Edits to a minibinder against a GDSL esterase/lipase

The target was a GDSL esterase/lipase sequence from Pentapetalae.

Target sequence: MDDTHDLWGEGARRIVVGGLPPMGCLPGVITLNSPNEFQPRGCIDKYNSAARDYNKLLQSQLVSMQSGLANFGARIAYVDLYGPVMELIREPTKFGLKEIFKGCCGTGYLEVTFLCNPLSYVCPDANKYMFWDSIHPTEKTYSYVFDTLHPILDFLLKP

Starting binder sequence: MLKLKVRDKDDILELAKAVEDDEDEVLYFTDEDGDEYILYKESRRIFGLRVLAGSLYRKDGDRYRIVAAFLLKKDDDDDDDWEVAFYEIYEQ

Structure prediction before any mutation:
């Protein structure tokens, strides 16, 4: 008996797989790859290129997987996280963002979950910031990216 | 008890060496003058690097003031020397 048939027949029929965002644009990644703290901040091309290569391979693998699962009624959707995030970076003022390479919490250059702490400075308006800390988006950024998913979710949830 | 006053980049590196193996992410200590500190620190492995980040606060009356913030890195399979990716020393 084919164990993959039994799993798909009883389980996941709608699968969402997200690609990588532009990893070179994360404030912490920029900080780790800047020659000093006074250089202008910008995305690190090699990590964005790696993310695009990974996403291309992932999409190719998902096409192959979809073909193998078609007889079981499975539907696999790829979510592009790279494009929407890069759009915000290219045109931040269009989206009301004033800071795209520095987080709202603390210095904004180095904070991850725990270093954003009870003593940390917090920016006056997180809605003007793309990032909450050095790797996590603000709620505004999450909300924008989620809004770009509607067509994919509509496809996935079709009868 | 760690007795270290942080005034420059070399003091940050010395602090990092003293705390890099401590599993606690919040450390309390005093320096040689009796000033009380809180260090928030976090270590990660990312992109082939070991990363140590920290924010150091000193007690000033009834509140804490930030003294230093730093992000240090070294190659995953490299020696014991931390490299400074970012730091700030704040005035008292």
């Amino acid at each position: 008996m084919d164990d993959t048939h039994d799993l798909w027949g009883e389980g996941a029929r709608r699968i969402v797989v997200g690609g990588l965002p532009p990893m070179g644009c994360l404030p912490g990644v920029i900080t780790l790859n800047s020659p000093n703290e006074f250089q202008p901040r910008g995305c690190i091309d090699k990590y964005n290129s790696a993310a695009r290569d990974y996403n291309k391979l992932l999409q190719s693998q998902l096409v192959s997987m979809q073909s193998g699962l078609a007889n079981f009624g499975a539907r696999i959707a790829y979510v592009d996280l790279y494009g929407p995030v890069m759009e915000l970076i290219r045109e931040p003022t269009k989206f009301g963002l004033k800071e795209i390479f520095k987080g709202c919490c603390g210095t904004g250059y180095l904070e991850v979950t725990f270093l954003c702490n009870p003593l940390s400075y917090v920016c006056p308006d997180a809605n003007k910031y793309m990032f909450w800390d050095s790797i996590h988006p603000t709620e505004k950024t999450y909300s924008y990216v989620f809004d770009t998913l509607h067509p994919i979710l509509d496809f996935l949830l079709k009868p | 008890m760690l007795k270290l006053k942080v005034r420059d980049k070399d003091d940050i590196l010395e602090l990092a060496k003293a705390v890099e193996d401590d599993e606690d992410e919040v450390l309390y200590f005093t320096d040689e003058d009796g000033d009380e500190y809180i260090l928030y620190k976090e270590s990660r492995r990312i992109f082939g690097l070991r990363v140590l980040a920290g924010s150091l606060y000193r007690k000033d009356g009834d509140r804490y003031r930030i003294v230093a913030a730093f992000l240090l890195k070294k190659d995953d399979d490299d020696d014991d020397d931390w490299e400074v990716a970012f730091y700030e020393i704040y005035e008292q």

All structures and outcomes here were computed, and none was confirmed by experiment.

1. In essence, D24N and E42G pushed predicted binding upward, and this mutant became the incumbent. On binder strand 2, Glu42 had lain against target Val112 and Leu115 and hydrogen-bonded to the Phe114 backbone, whereas glycine only grazed that loop. Binder Arg44 gained a hydrogen bond to the target's Val112 backbone, while binder Glu25 left Phe114. Removing the glutamate may have let the loop settle differently, although D24N, in a binder loop without lasting target contact, could have contributed.

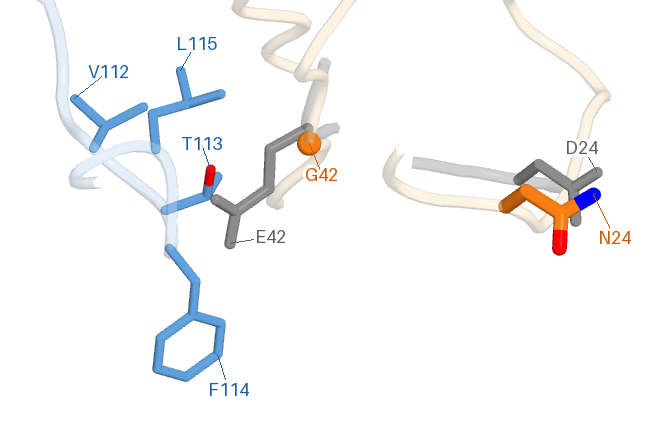
E42G and D24N are shown with target Val112, Thr113, Phe114 and Leu115, with old side chains gray, new ones orange and target residues blue. Throughout, dashed lines are the polar contacts of just the one model drawn; some don't hold up in repeat predictions, and the text doesn't count them.

2. Applied to the incumbent, R50I and Y64W were predicted to disfavor binding. Position 50 on binder strand 3 made no lasting contact either way, and on strand 4 tryptophan met target Leu119 as tyrosine had. Binder Glu25 returned to target Phe114 and Arg44 lost its new hydrogen bond, but the larger ring found no additional partner.

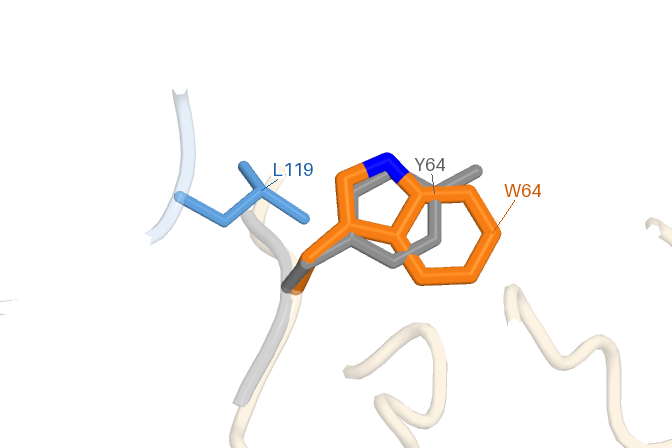
Y64W is shown with target Leu119.

3. Should the binder carry Y40N and A69F, its affinity was expected to fall steeply. The mutant could not be placed reliably on the target. Binder Tyr40, on strand 2, had covered target Asn117, Pro118 and Leu119, a surface that asparagine was probably too small and polar to match. Phenylalanine on strand 4 may also have crowded target Thr107 and Leu110, which Ala69 had just reached.

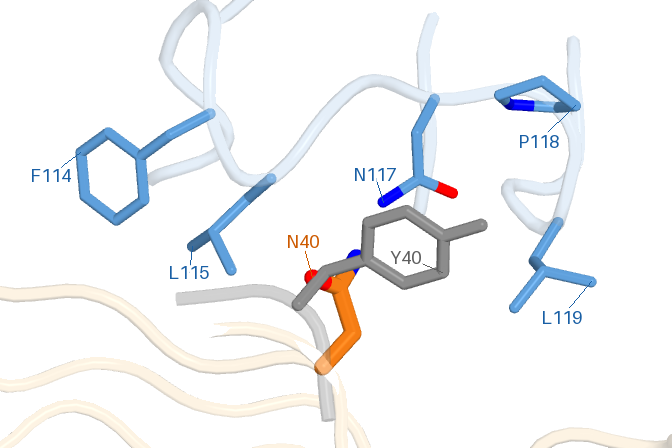
Y40N is shown with target Phe114, Leu115, Asn117, Pro118 and Leu119.

4. With Y40V and F86L, computed binding came out far weaker than for the incumbent, and the binding mode was uncertain. Each edit removed a binder ring: Tyr40 from the target's Pro118 region, and Phe86, on strand 5, from target Thr31, Tyr109 and Leu110. Both replacements were hydrophobic, which suggested that size or shape mattered at one site or both.

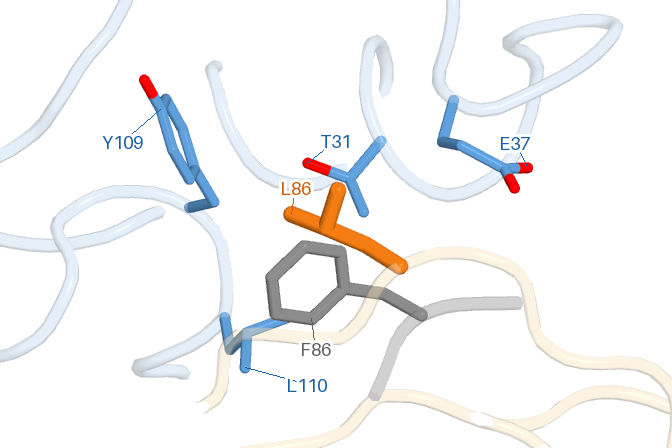
F86L is shown with target Thr31, Glu37, Tyr109 and Leu110.

5. The prediction for L71I and F86L placed the mutant below the incumbent. On binder strand 4, Leu71 had spanned target Thr31, Leu32 and Leu110; isoleucine, which branches nearer the backbone, missed Thr31. Binder Val51 lost its contact with target Leu32, and binder Lys73 and Arg44 lost their hydrogen bonds to the target backbone. Leu86 kept the partners of phenylalanine, hinting that Y40V had been the more disruptive edit in the previous mutant.

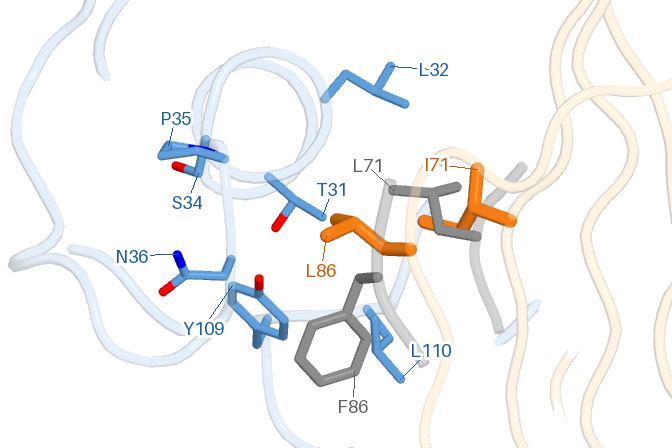
L71I and F86L are shown with target residues including Thr31, Leu32, Tyr109 and Leu110.

6. The K41L and I46Q mutant appeared, in the model, to bind less strongly than the incumbent. Both sites lay on binder strand 2, where residue 41 only skimmed the target before and after. Ile46 had bridged target Leu32 and Val112, but glutamine held neither, and the Arg44 hydrogen bond disappeared. A polar amide plausibly suited this hydrocarbon pair poorly.

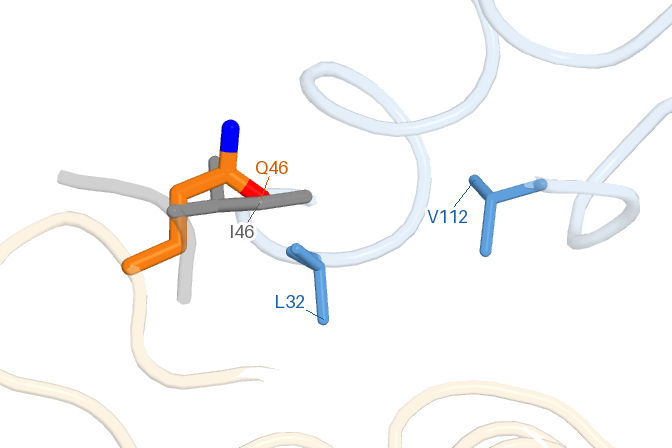
I46Q is shown with target Leu32 and Val112.

7. Together, V51R and G54Q drove predicted binding sharply downward, leaving no dependable model of the complex. On binder strand 3, Val51 had rested on target Leu32, and Gly54 had lain close to target Leu110 and Leu115. Either long, polar replacement could have been hard to accommodate among these leucines.

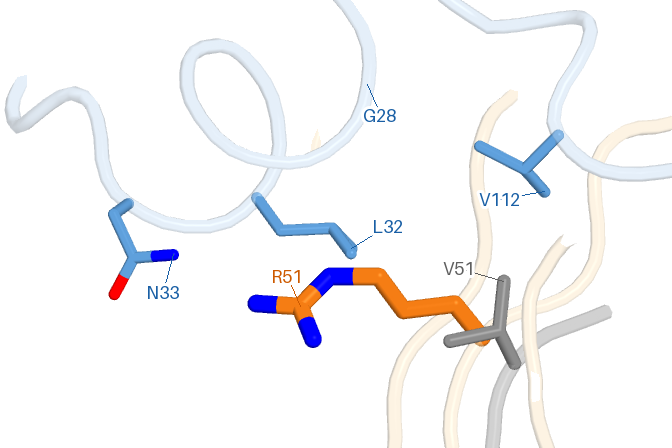
V51R is shown with target Gly28, Leu32, Asn33 and Val112, the mutant being laid onto the earlier design's pose.

8. Introduced into the incumbent, Y57F and A85F strongly disfavored modelled binding, and no trustworthy arrangement emerged. Binder Tyr57, on strand 3, had hydrogen-bonded to target Asn117 and touched Leu119; phenylalanine lacked its hydroxyl. On strand 5, a bulky ring replaced the methyl group that Ala85 had set against target Leu32. A lost bond, crowding or both could have been responsible.

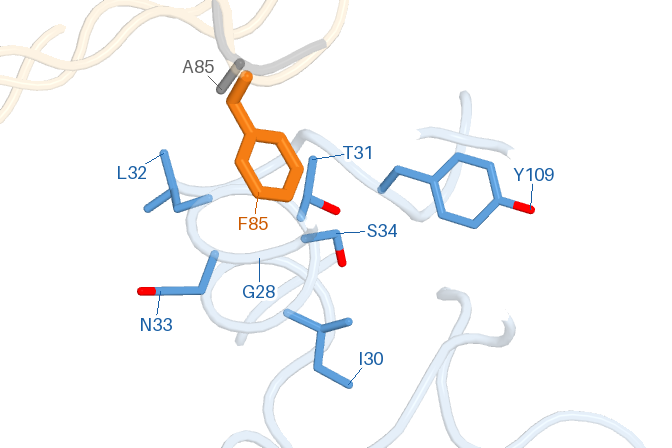
A85F is shown with target residues including Thr31, Leu32 and Asn33, the mutant being laid onto the earlier design's pose.

9. Were the binder to carry Y64L and F70Y, its predicted affinity would drop greatly. Its position on the target became doubtful. On binder strand 4, leucine removed the ring that had met target Leu119, while tyrosine added a hydroxyl to a residue that only brushed target Leu110. These modest contacts did not readily explain so large a loss.

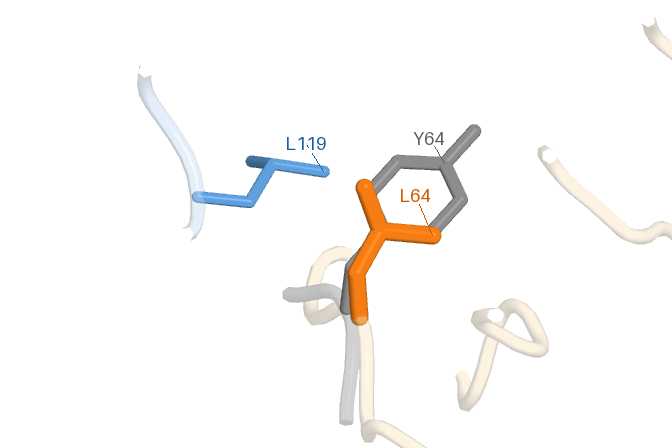
Y64L is shown with target Leu119.

10. With F47M and A85V, predicted binding was much weaker than for the incumbent, and the docking was unreliable. Binder Phe47 had reached from a loop to the helical target residues Met23, Val29 and Tyr47, a hydrophobic patch that flexible methionine may have filled less well. Valine also enlarged binder position 85 beside target Leu32, so crowding was again possible.

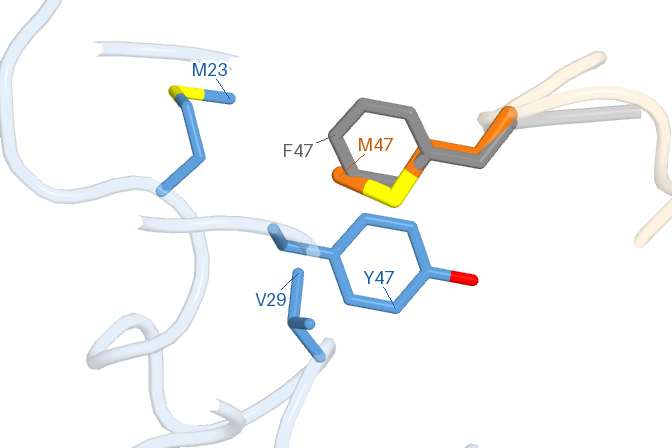
F47M is shown with target Met23, Val29 and Tyr47.

11. Evaluation of L49F and L71M put predicted binding above that of the incumbent, and both edits were carried forward. Binder Met71 kept target Thr31, Leu32 and Leu110 and added Val112, perhaps because its long, unbranched chain could follow the surface between helix and loop. On binder strand 3, Phe49 lightly touched target Asn33 and Tyr47, where leucine had made no lasting contact. The two contributions were not separated.

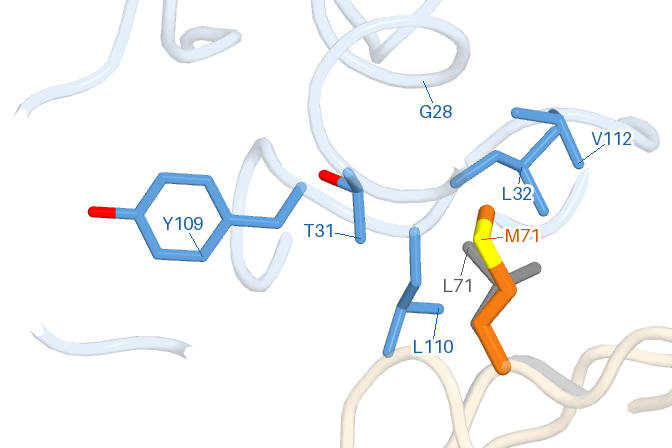
L71M is shown with target residues including Thr31, Leu32, Leu110 and Val112.

12. The F86M and E88F mutant was predicted to bind more strongly than the incumbent and replaced it. On binder strand 5, Glu88 had scarcely reached target Thr107, whereas phenylalanine lay against Thr107, Tyr109 and Leu110. Binder Met86 kept target Thr31 and Tyr109 and met Glu37, giving up Thr107 and Leu110. An aromatic ring thus still covered the target loop, apparently to better effect, even though the Arg44 hydrogen bond was lost.

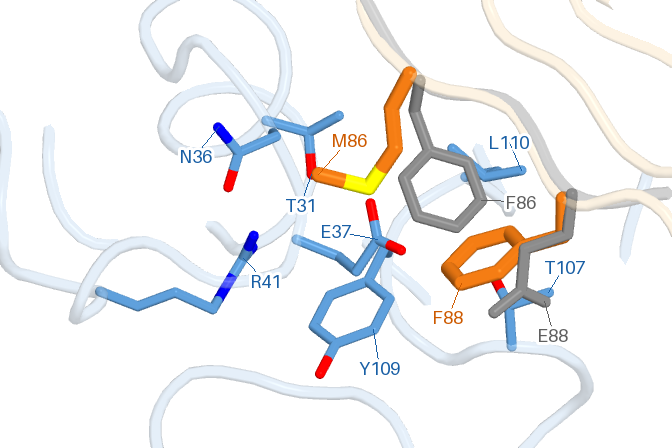
F86M and E88F are shown with target residues including Thr31, Glu37, Thr107, Tyr109 and Leu110.

13. Overall, F47W and M86N sent computed binding steeply downward. In the binder loop, Trp47 retained target Met23 and Tyr47 but lost Val29, suggesting that the larger ring fitted less closely. Binder Asn86 touched target Thr31 and Leu110 but left Glu37 and Tyr109, whose ring probably suited a nonpolar neighbor better.

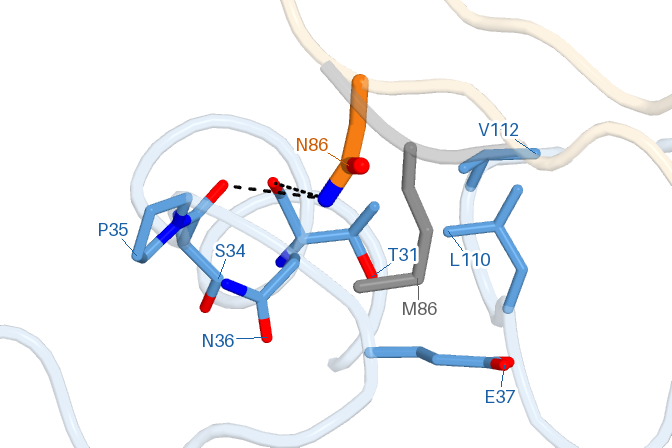
M86N is shown with target residues including Thr31, Glu37 and Leu110.

14. Added to the incumbent, S55W and I66E favored predicted binding, and both were retained. On binder strand 3, Ser55 had only grazed target Leu115 and Asn117. Tryptophan lay against Thr107 and Leu115 and hydrogen-bonded to Glu111, a role suited to a broad ring bearing an NH donor. Position 66 on binder strand 4 had no lasting target contact, so any effect of that edit was presumably indirect.

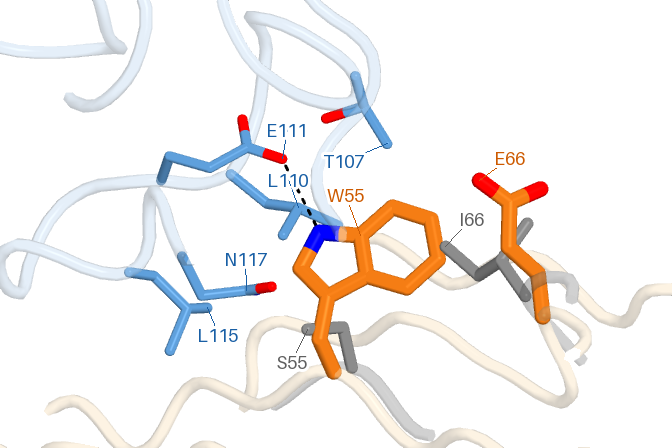
S55W and I66E are shown with target Thr107, Leu110, Glu111, Leu115 and Asn117.

15. If the binder carried V51T and W55N, its affinity was expected to fall. Binder Thr51 still met target Leu32, though with a hydroxyl in place of a methyl. Binder Asn55 merely skirted the target loop, losing the close contacts with Thr107 and Leu115 and the bond to Glu111. As with serine, a small polar side chain seemed unable to replace the indole.

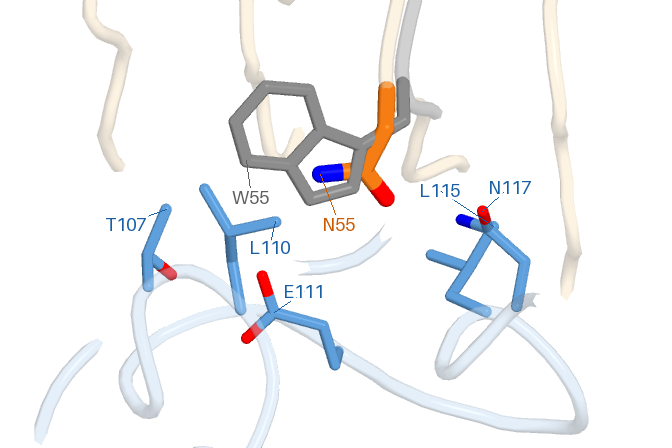
W55N is shown with target Thr107, Leu110, Glu111, Leu115 and Asn117.

16. With G54S and F70D, modelled binding came out far below that of the incumbent, and no credible complex was obtained. Binder Gly54, near target Leu110 and Leu115, may have had no room for even a small side chain. Aspartate at binder position 70 replaced a ring near target Leu110 with a charge and may also have destabilized strand 4.

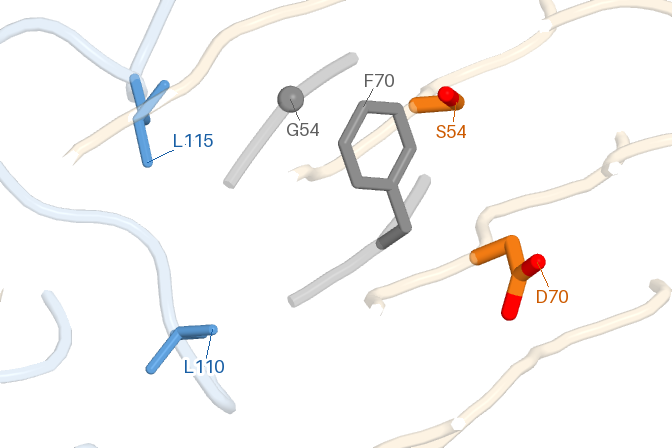
G54S and F70D are shown with target Leu110 and Leu115.

17. Calculation placed the M71F and M86I mutant far beneath the incumbent. Binder Phe71 kept target Thr31, Leu32 and Leu110 but lost Val112, while binder Ile86 kept Thr31 and Tyr109 and touched Glu37. These small differences did not account for the size of the loss, although stiffer side chains may have fitted less well than methionine.

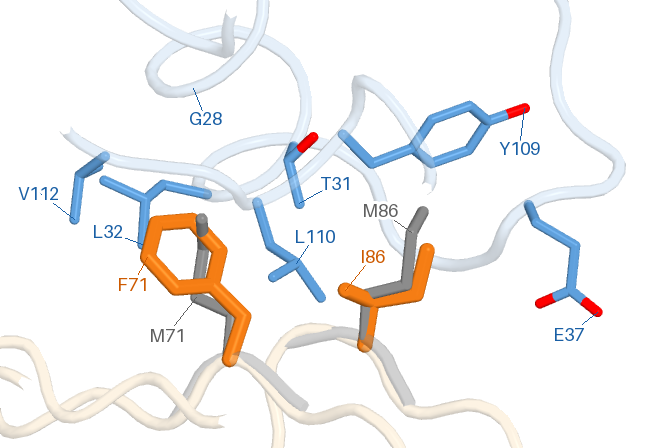
M71F and M86I are shown with target residues including Thr31, Leu32, Tyr109, Leu110 and Val112.

18. The K41V and F70W mutant seemed, by prediction, to bind about as strongly as the incumbent, which was kept. Binder residues 41 and 70 remained in only slight contact with target Leu115 and Leu110, respectively. This tolerance hinted that the earlier losses involving these sites owed more to their companion edits, or to the particular residues introduced.

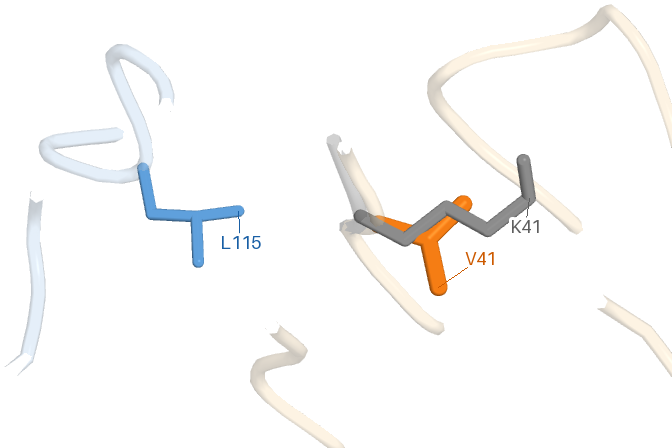
K41V is shown with target Leu115.

The best design was mutant 14, which combined D24N, E42G, L49F, S55W, I66E, L71M, F86M and E88F. It was predicted to bind far better than the starting design, with a confidently modelled interface.

Final binder sequence: MLKLKVRDKDDILELAKAVEDDENEVLYFTDEDGDEYILYKGSRRIFGFRVLAGWLYRKDGDRYREVAAFMLKKDDDDDDDWEVAMYFIYEQ

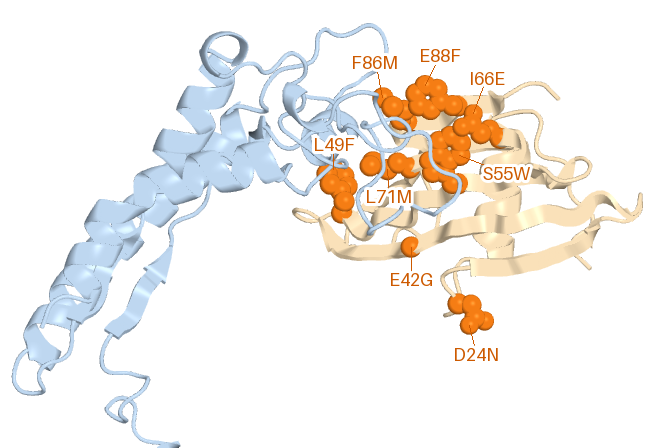
The final complex is shown with the target pale blue, the binder pale orange and the side chains that differ from the start as orange spheres.

The predictions favored a largely hydrophobic binder face spanning the target's helical surface around Leu32 and its loop from Thr107 to Leu119. Target Leu32 was met by binder Ile46, Val51, Met71 and a small Ala85, while binder Phe47 covered target Met23, Val29 and Tyr47. Flexible methionines at binder positions 71 and 86 suited the region around target Thr31. The target loop favored aromatic partners: Phe88 at Tyr109 and Leu110, Trp55 at Thr107 and Leu115, Tyr40 at Pro118, and Tyr57 and Tyr64 at Leu119. Hydrogen bonds joined binder Trp55 to target Glu111, Tyr57 to Asn117, and Arg44 and Lys73 to the backbones of Val112 and Leu32, respectively.

The predictions disfavored mutants that enlarged binder Gly54, Ala69 or Ala85, replaced the rings at 40, 47, 55, 57 or 64, put polar residues at 46, 51 or 86, or put isoleucine or phenylalanine at 71. Because edits were always paired, each of these single-position preferences remained an inference.